# Designing a minibinder against a bacterial thioredoxin

Target, bacterial thioredoxin: MDDLTSEAFQAGARNPEAVALVVFYAAWCAPSRLQVPVIDRLAEEFRGRVFVGQVNVDTEEALAEEFGARTLPTTVLLAGGEVVEILAGYQQEEFLRSYLDQILQSVAESDPAAPPGSS

Starting binder: RNFINWKEYFENWVEEQKQIVKDLEEGRYDDGDFSPEELKELAKELKEQNKILEEIYKERWERQQ

The predicted pose of the binder on its target:
Amino acid sequence: MDDLTSEAFQAGARNPEAVALVVFYAAWCAPSRLQVPVIDRLAEEFRGRVFVGQVNVDTEEALAEEFGARTLPTTVLLAGGEVVEILAGYQQEEFLRSYLDQILQSVAESDPAAPPGSS
Amino acid sequence: RNFINWKEYFENWVEEQKQIVKDLEEGRYDDGDFSPEELKELAKELKEQNKILEEIYKERWERQQ
């Protein structure tokens, strides 16, 4: 997938109607390279339900500083435009999937118009 | 908020991370264009990072108790 600009991050990840997963990475960081295939798979799996993206810390320094991306990769989970979690380092696919499922279920339970079985 | 059972996740995480490091050390990784030498270096880096993650996860679990 392509790198997010700050504008794309604000429109997608900060969207008050969205659930989002954004990975901050650097091309020179070897553990980030392990994370990318995981994020690609999750983006496909959650298409239409979760905004998934990646941010290169070398091109978006201010955004990276905002989330304290000191241990790369850093994964940020958002819901309703607010941060739910900031996870330092490489994150396992099953953990991220389970976290996203829980967030989506919580959002669906807060929206009585949501279709049944949307968890 | 308790989206994840952190105790149960932490227990499973330790086991899976050991397996991932072992797979990298033995060259069993085909999601990218890594040489065997790069995979060994990545395993070293991930092993060190896992020490940091263990502290982070332990603190979160303890704070949410």

All structures and binding outcomes here came from prediction; none was measured experimentally.

## Around the target's Y90 and Q92

The first variant, Q49->Y, replaced a glutamine in binder helix 2 that lay against the target's P31 and T71 and hydrogen-bonded to the backbone of L72 and Y90. The predicted effect was negative, and the complex could not be modelled reliably. A rigid tyrosine probably could not stand in for an amide paired with the main chain. The starting design remained the reference.

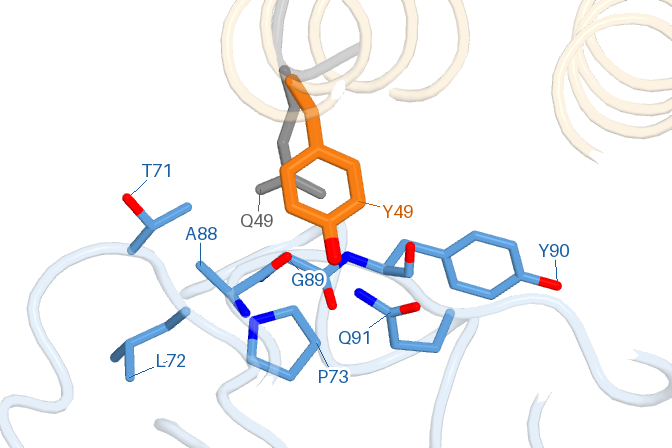
Q49->Y laid onto the earlier pose near target L72 and Y90, with the old side chain gray, the new one orange and target residues blue. Only one of the repeated predictions is pictured each time, with dashes for its possible hydrogen bonds; only those that persist from model to model count as bonds in the text.

I20->V shortened a helix 1 residue that only grazed the target's Y90 and Q92. The prediction was essentially unchanged, so the mutation was not kept. Valine settled against Y90 while binder F3 lost touch with target Q102, suggesting that either branched side chain would serve.

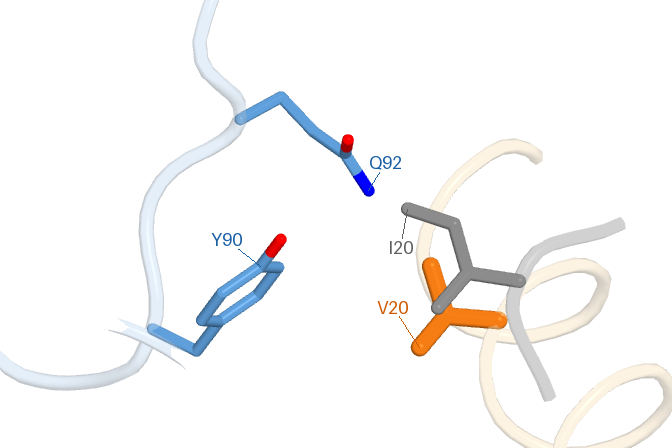
I20->V beside target Y90 and Q92.

E16->Y + Y29->L altered a helix 1 glutamate resting on target Q92 and a loop tyrosine resting on target L34. This variant came out level in the prediction and was set aside. Both new residues kept those partners; binder W6 gained target E85, while binder F3 and L24 lost Q102 and L34, respectively. An aromatic ring seemed unnecessary for covering L34.

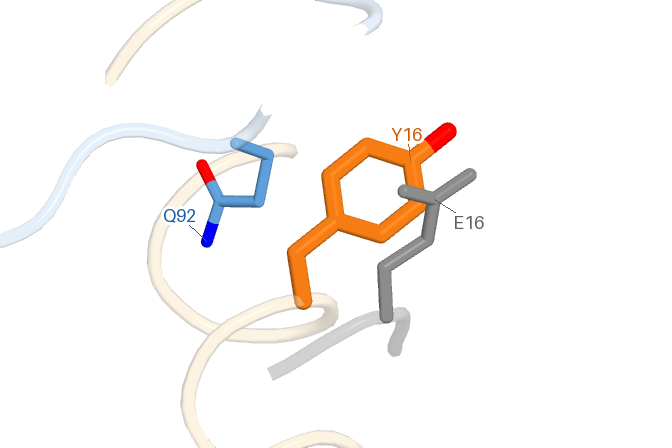
E16->Y beside target Q92.

## The binder's N-terminal loop and helix 1

I4->V + E16->G trimmed the isoleucine lying on target F95 and Y99 and removed the glutamate side chain from Q92. The pair was favored by the calculation and became the reference. V4 retained Y99, and G16 hardly reached Q92. Binder W6 now met target E85 and I20 met Q92, although F34 left target R33. Less bulk may have let helix 1 seat better, but neither mutation was tested alone.

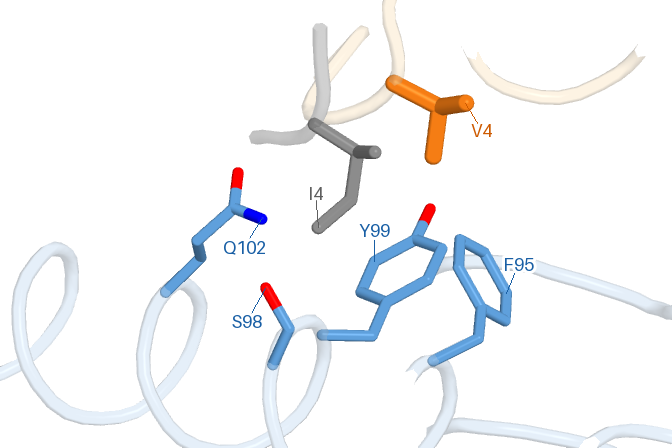
I4->V near target F95 and Y99.

N5->D put a charge on a loop residue with no lasting target contact. The predicted effect was neutral, and the reference stood. The aspartate also stayed clear of the target, which likely explained the tolerance. Farther away, binder F34 and E38 engaged target R33, the latter through a salt bridge, without evident benefit.

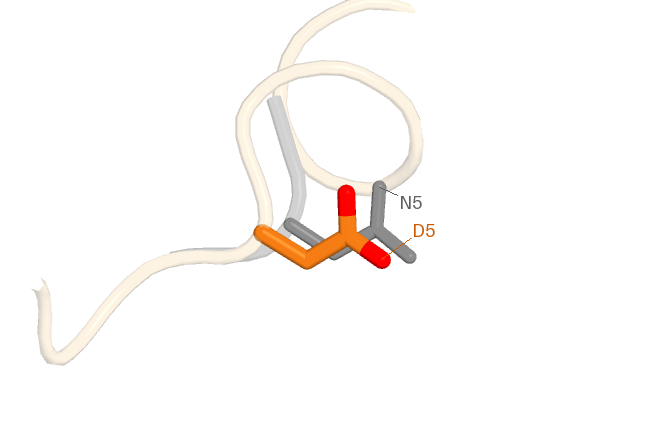
N5->D, with no target residue close enough to draw.

## Helix 2 and the contacts on either side

Q49->N shortened the binder glutamine that touched target P31 and bonded to the backbone of L72 and Y90. This was expected to reduce affinity and was dropped. Asparagine only brushed P31 and L72, the hydrogen bonds were gone, and binder E45 left target A30. The amide apparently needed glutamine's extra methylene to reach the main chain.

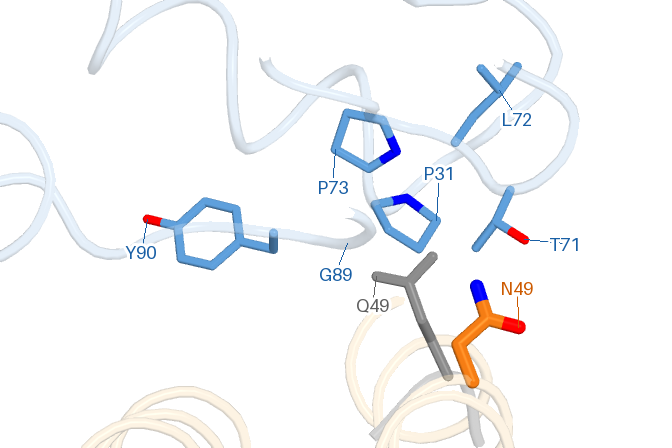
Q49->N near target P31, L72 and Y90.

V4->E + Y9->R placed charges where the binder's valine had lain on target Y99 and its tyrosine had covered F95 and hydrogen-bonded to Q91. The calculation showed no clear preference, so the reference stayed. In a shifted pose, E4 disengaged and R9 lay across F95 and Y99. Binder W13 took up F95 and Q91, and Q17 bonded to the Y90 backbone. These gains may have offset lost contacts with target V84, E85 and Q92.

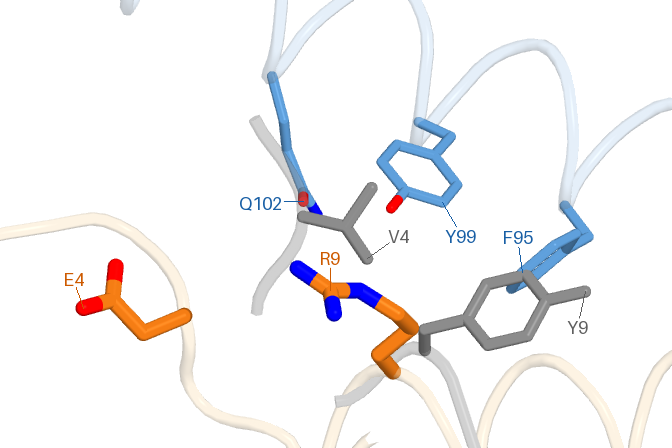
Y9->R and V4->E near target F95 and Y99, with the old binder laid onto the new pose.

L24->S + L53->M changed two binder leucines, one in helix 1 against target L34 and one in helix 2 against A88 and G89. The modelled interaction got weaker, and neither mutation was kept. Serine gave up L34, and methionine held only A88. Fresh contacts with target P31 and R33 apparently did not repay the lost nonpolar packing, though the cost could not be assigned to either position.

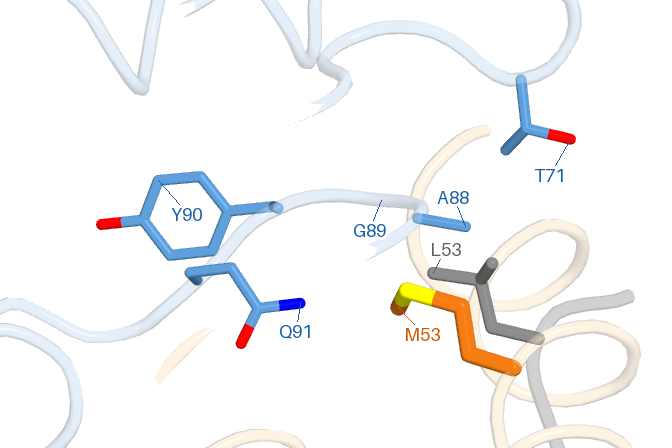
L53->M near target A88 and G89.

R1->V + L53->G replaced the binder's unengaged first residue and stripped away the side chain covering target A88 and G89. The variant came out behind in the prediction and was discarded. V1 skimmed target V84 and binder Q17 gained a bond to the Y90 backbone, but G53 made no stable contact. Glycine was the likelier culprit, since it removes packing and tends to destabilize helices.

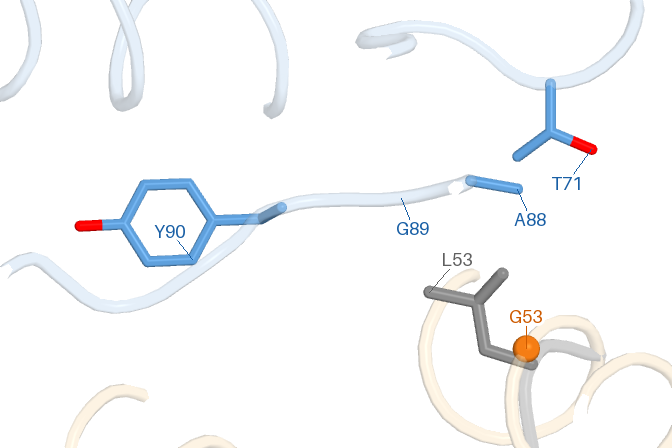
L53->G near target A88 and G89.

R1->Q + V4->I changed the free terminal arginine again and restored isoleucine where valine touched target Y99. Predicted affinity held steady, leaving the reference in place. Q1 hydrogen-bonded to target S106, and I4 covered both F95 and Y99. This hinted that the earlier gain owed more to G16 than to V4, although the accompanying mutation left that uncertain.

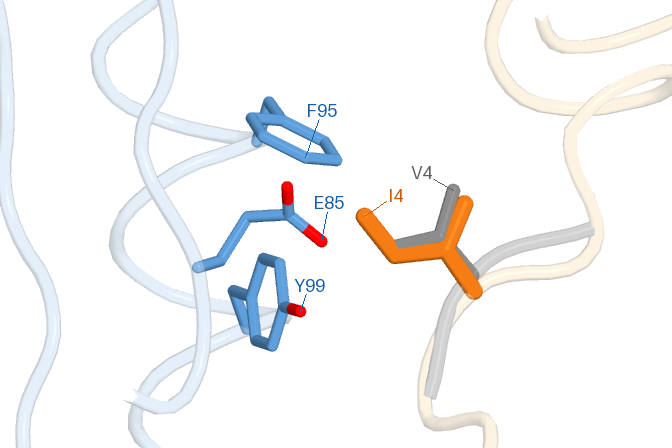
V4->I near target F95 and Y99.

Q49->W + L53->Y enlarged two helix 2 residues, the glutamine bonded to the target's L72 and Y90 backbone and the leucine on A88 and G89. The calculation disfavored the pair, which was not retained. W49 lay against target W28, C29 and P31, while Y53 reached P31, T71 and G89 and bonded to the L72 backbone. Binder W13 and Q17 lost their bonds to target Q92. Broader aromatic packing seemed a poor substitute for the glutamine's polar fit.

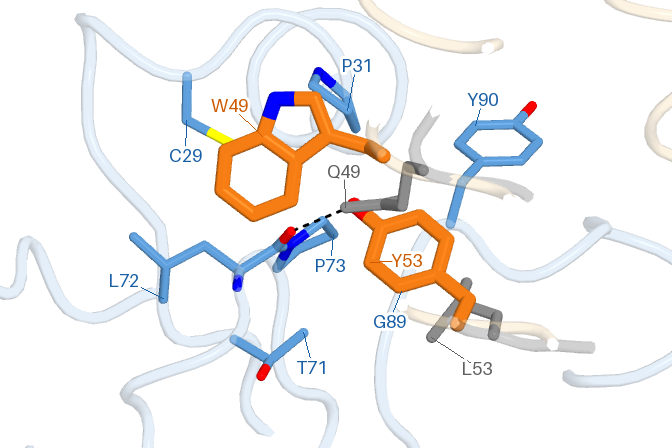
Q49->W and L53->Y near target P31, T71, L72 and G89.

Y29->L + E45->W exchanged the binder tyrosine on target L34 and the helix 2 glutamate on A30. The predicted effect was negative, so the reference was unchanged. L29 kept L34, but W45 lay on target P31, which binder Q49 no longer touched. Because L29 had appeared in a neutral variant, suspicion fell on the tryptophan, which may have crowded the glutamine one turn away.

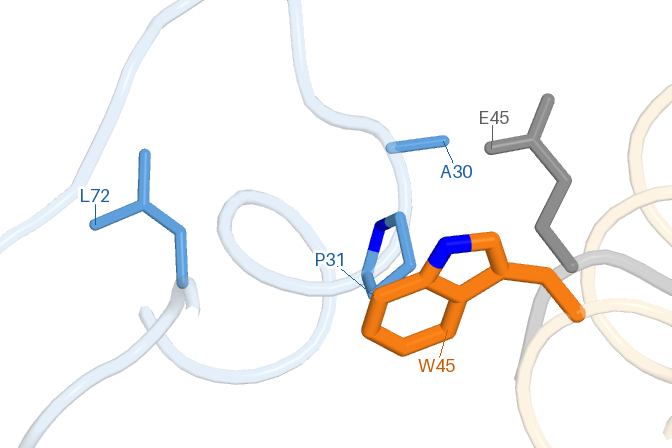
E45->W near target A30 and P31.

D31->E + L53->N lengthened a loop aspartate that touched target P37 and formed a salt bridge with R41, and made the leucine on A88 and G89 polar. The variant was expected to reduce affinity and went no further. E31 preserved both contacts. N53 bonded to the A88 backbone, but binder Y57 lost its own bond there and Q49 left target P31. The asparagine probably sacrificed packing merely to replace an existing hydrogen bond.

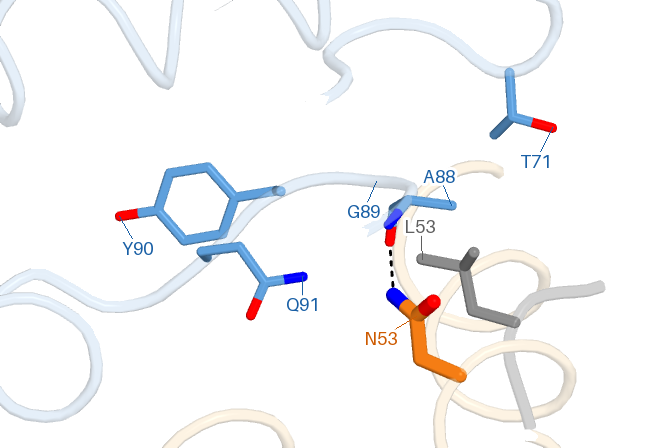
L53->N near target A88 and G89.

E45->D + R60->D shortened the glutamate on target A30 and reversed the charge of a helix 2 arginine that paired with target E85 and bonded to the I86 backbone. The variant fell far behind in the prediction and was rejected. No trustworthy pose emerged. An aspartate facing E85 would turn attraction into repulsion, a plausible cause, but the shorter residue at 45 may also have contributed.

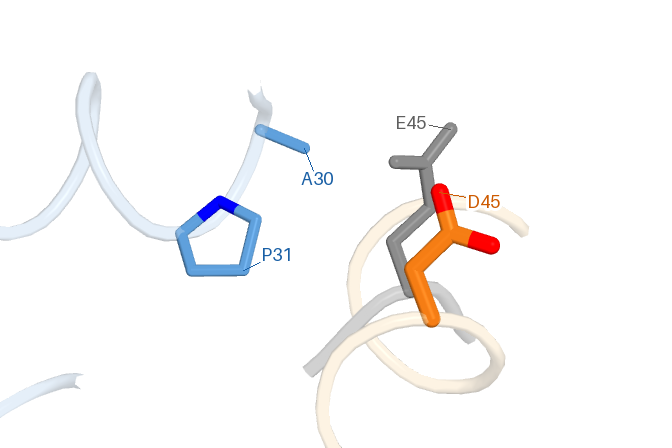
E45->D near target A30 and P31.

## Helix 1 and the edges of the interface

W13->M replaced a bulky helix 1 residue that made a backbone hydrogen bond with target Q92. The modelled interaction got much stronger, and this variant became the reference. Methionine scarcely touched Q92, binder Q17 switched its hydrogen bond from Q92 to the Y90 backbone, and L53 left target A88. A slimmer, flexible side chain may have eased the seating of helix 1. The contacts alone did not explain so large a gain, since the Q17 bond had also appeared in variants that did not improve.

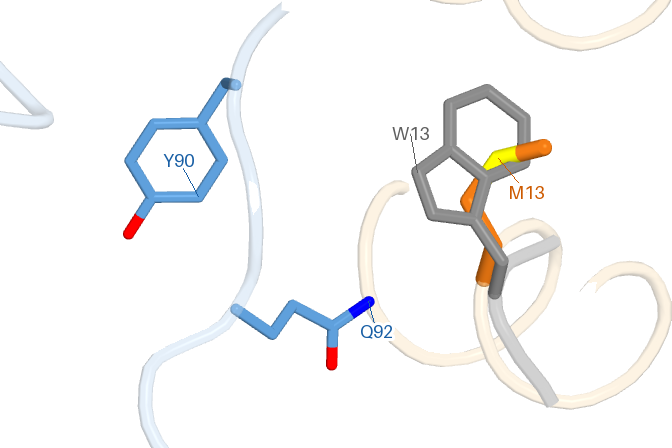
W13->M near target Y90 and Q92.

E41->Q neutralized a helix 2 glutamate that had no persistent partner on the target. The predicted effect was negligible, and it was not adopted. Glutamine stayed equally detached, so this charge appeared to matter little.

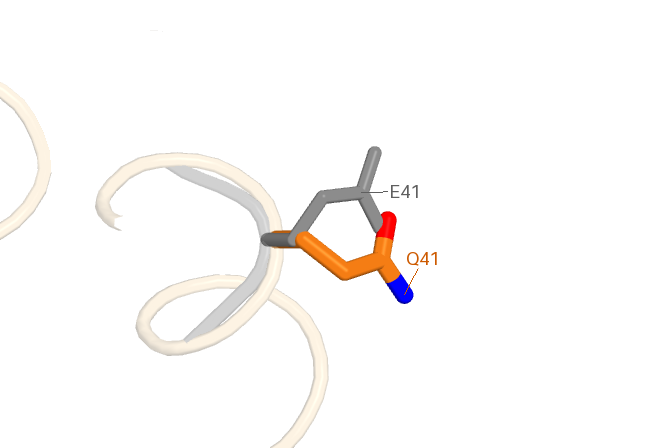
E41->Q, with no target residue near enough to show.

R1->I + F3->S changed the free terminus and removed a binder phenylalanine nestled among target V84, Y99, Q102, I103 and S106. The pair came out even in the prediction, and the reference held. I1 and S3 made only glancing contacts, with V84 and Q102 respectively. Binder N2 gained a hydrogen bond to target Y99, while V4 lost F95. That hardly accounted for the tolerance; the phenylalanine may have contributed less than its packing suggested.

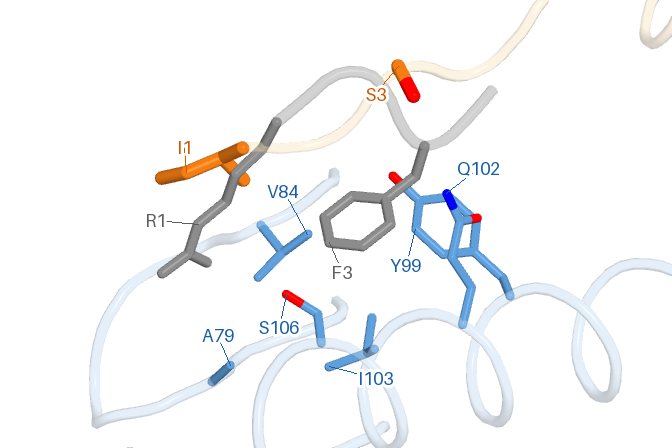
F3->S and R1->I near target V84, Y99, Q102 and I103.

L24->I + F34->I put isoleucines in place of the binder leucine on target L34 and a loop phenylalanine that only skirted R33. The calculation strongly disfavored this variant, and it was dropped. The model could not place the binder with confidence. Branching close to the backbone might have disturbed the fit against L34 or the binder's own fold, but the two mutations could not be separated.

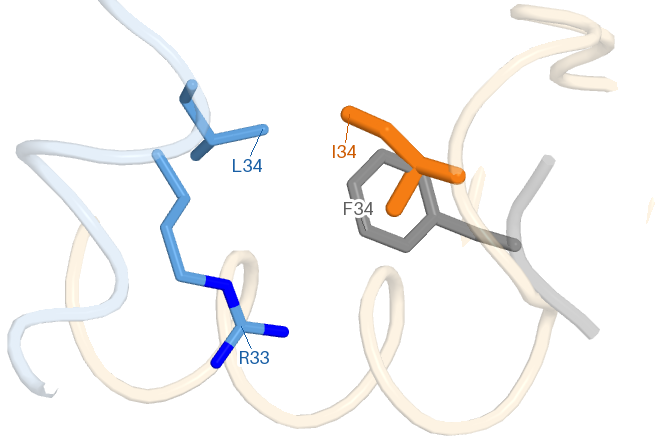
F34->I laid onto the earlier pose near target R33 and L34.

D30->T removed a charge from a binder loop position without a regular target contact. Predicted affinity stayed about the same, and the mutation was not carried forward. Threonine likewise made no contact, consistent with a permissive site, and the only addition was binder Q17 resting against target Y90.

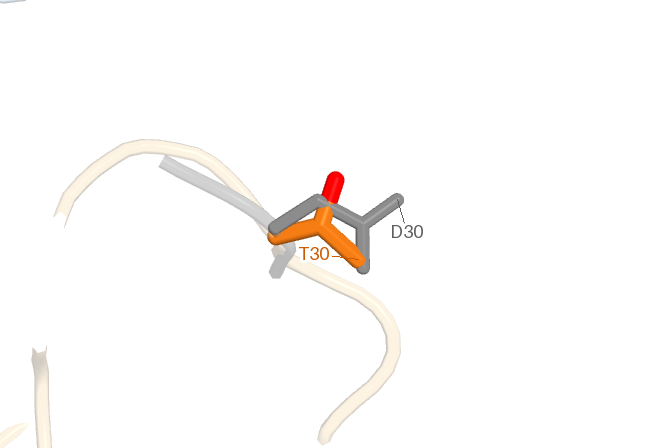
D30->T, with no target residue within drawing range.

## What the target wants from a binder

The best design carried I4->V + W13->M + E16->G. It came out far ahead of the start in the prediction, with a confidently modelled interface.

Final binder: RNFVNWKEYFENMVEGQKQIVKDLEEGRYDDGDFSPEELKELAKELKEQNKILEEIYKERWERQQ

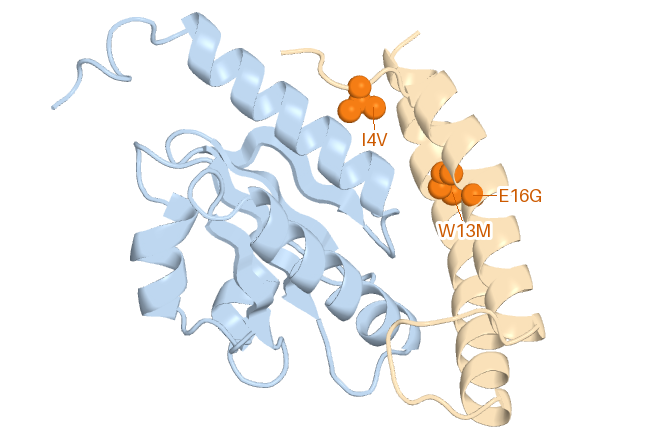
The final complex, with the target pale blue, the binder pale orange and side chains that differ from the start shown as orange spheres.

The predictions favored a helix 2 that matched the target's exposed backbone. Binder Q49 needed both its amide and its length to reach L72 and Y90; shorter and aromatic replacements fared worse. Leucine was preferred at 53, against target G89, although every alternative came with a second mutation. Binder Y57 bonded to target Q91 and the A88 backbone, and R60 supplied a positive charge opposite E85.

On one flank, the models favored nonpolar cover for target L34 from binder L24, Y29, L42 and L46, with leucine also tolerated at 29. An acidic residue at binder 31 paired with target R41. On the other flank, V4 and Y9 covered the aromatic patch at target F95 and Y99, though the binder's N-terminal region was forgiving, as were positions 30 and 41.

Near target Q92, the predictions favored less bulk on helix 1: clearly so for methionine at 13, and possibly for glycine at 16. They argued against replacing Q49, disturbing the leucines at 24 and 53, crowding position 45 or placing an acid opposite target E85, with all but the first inferred from paired mutations.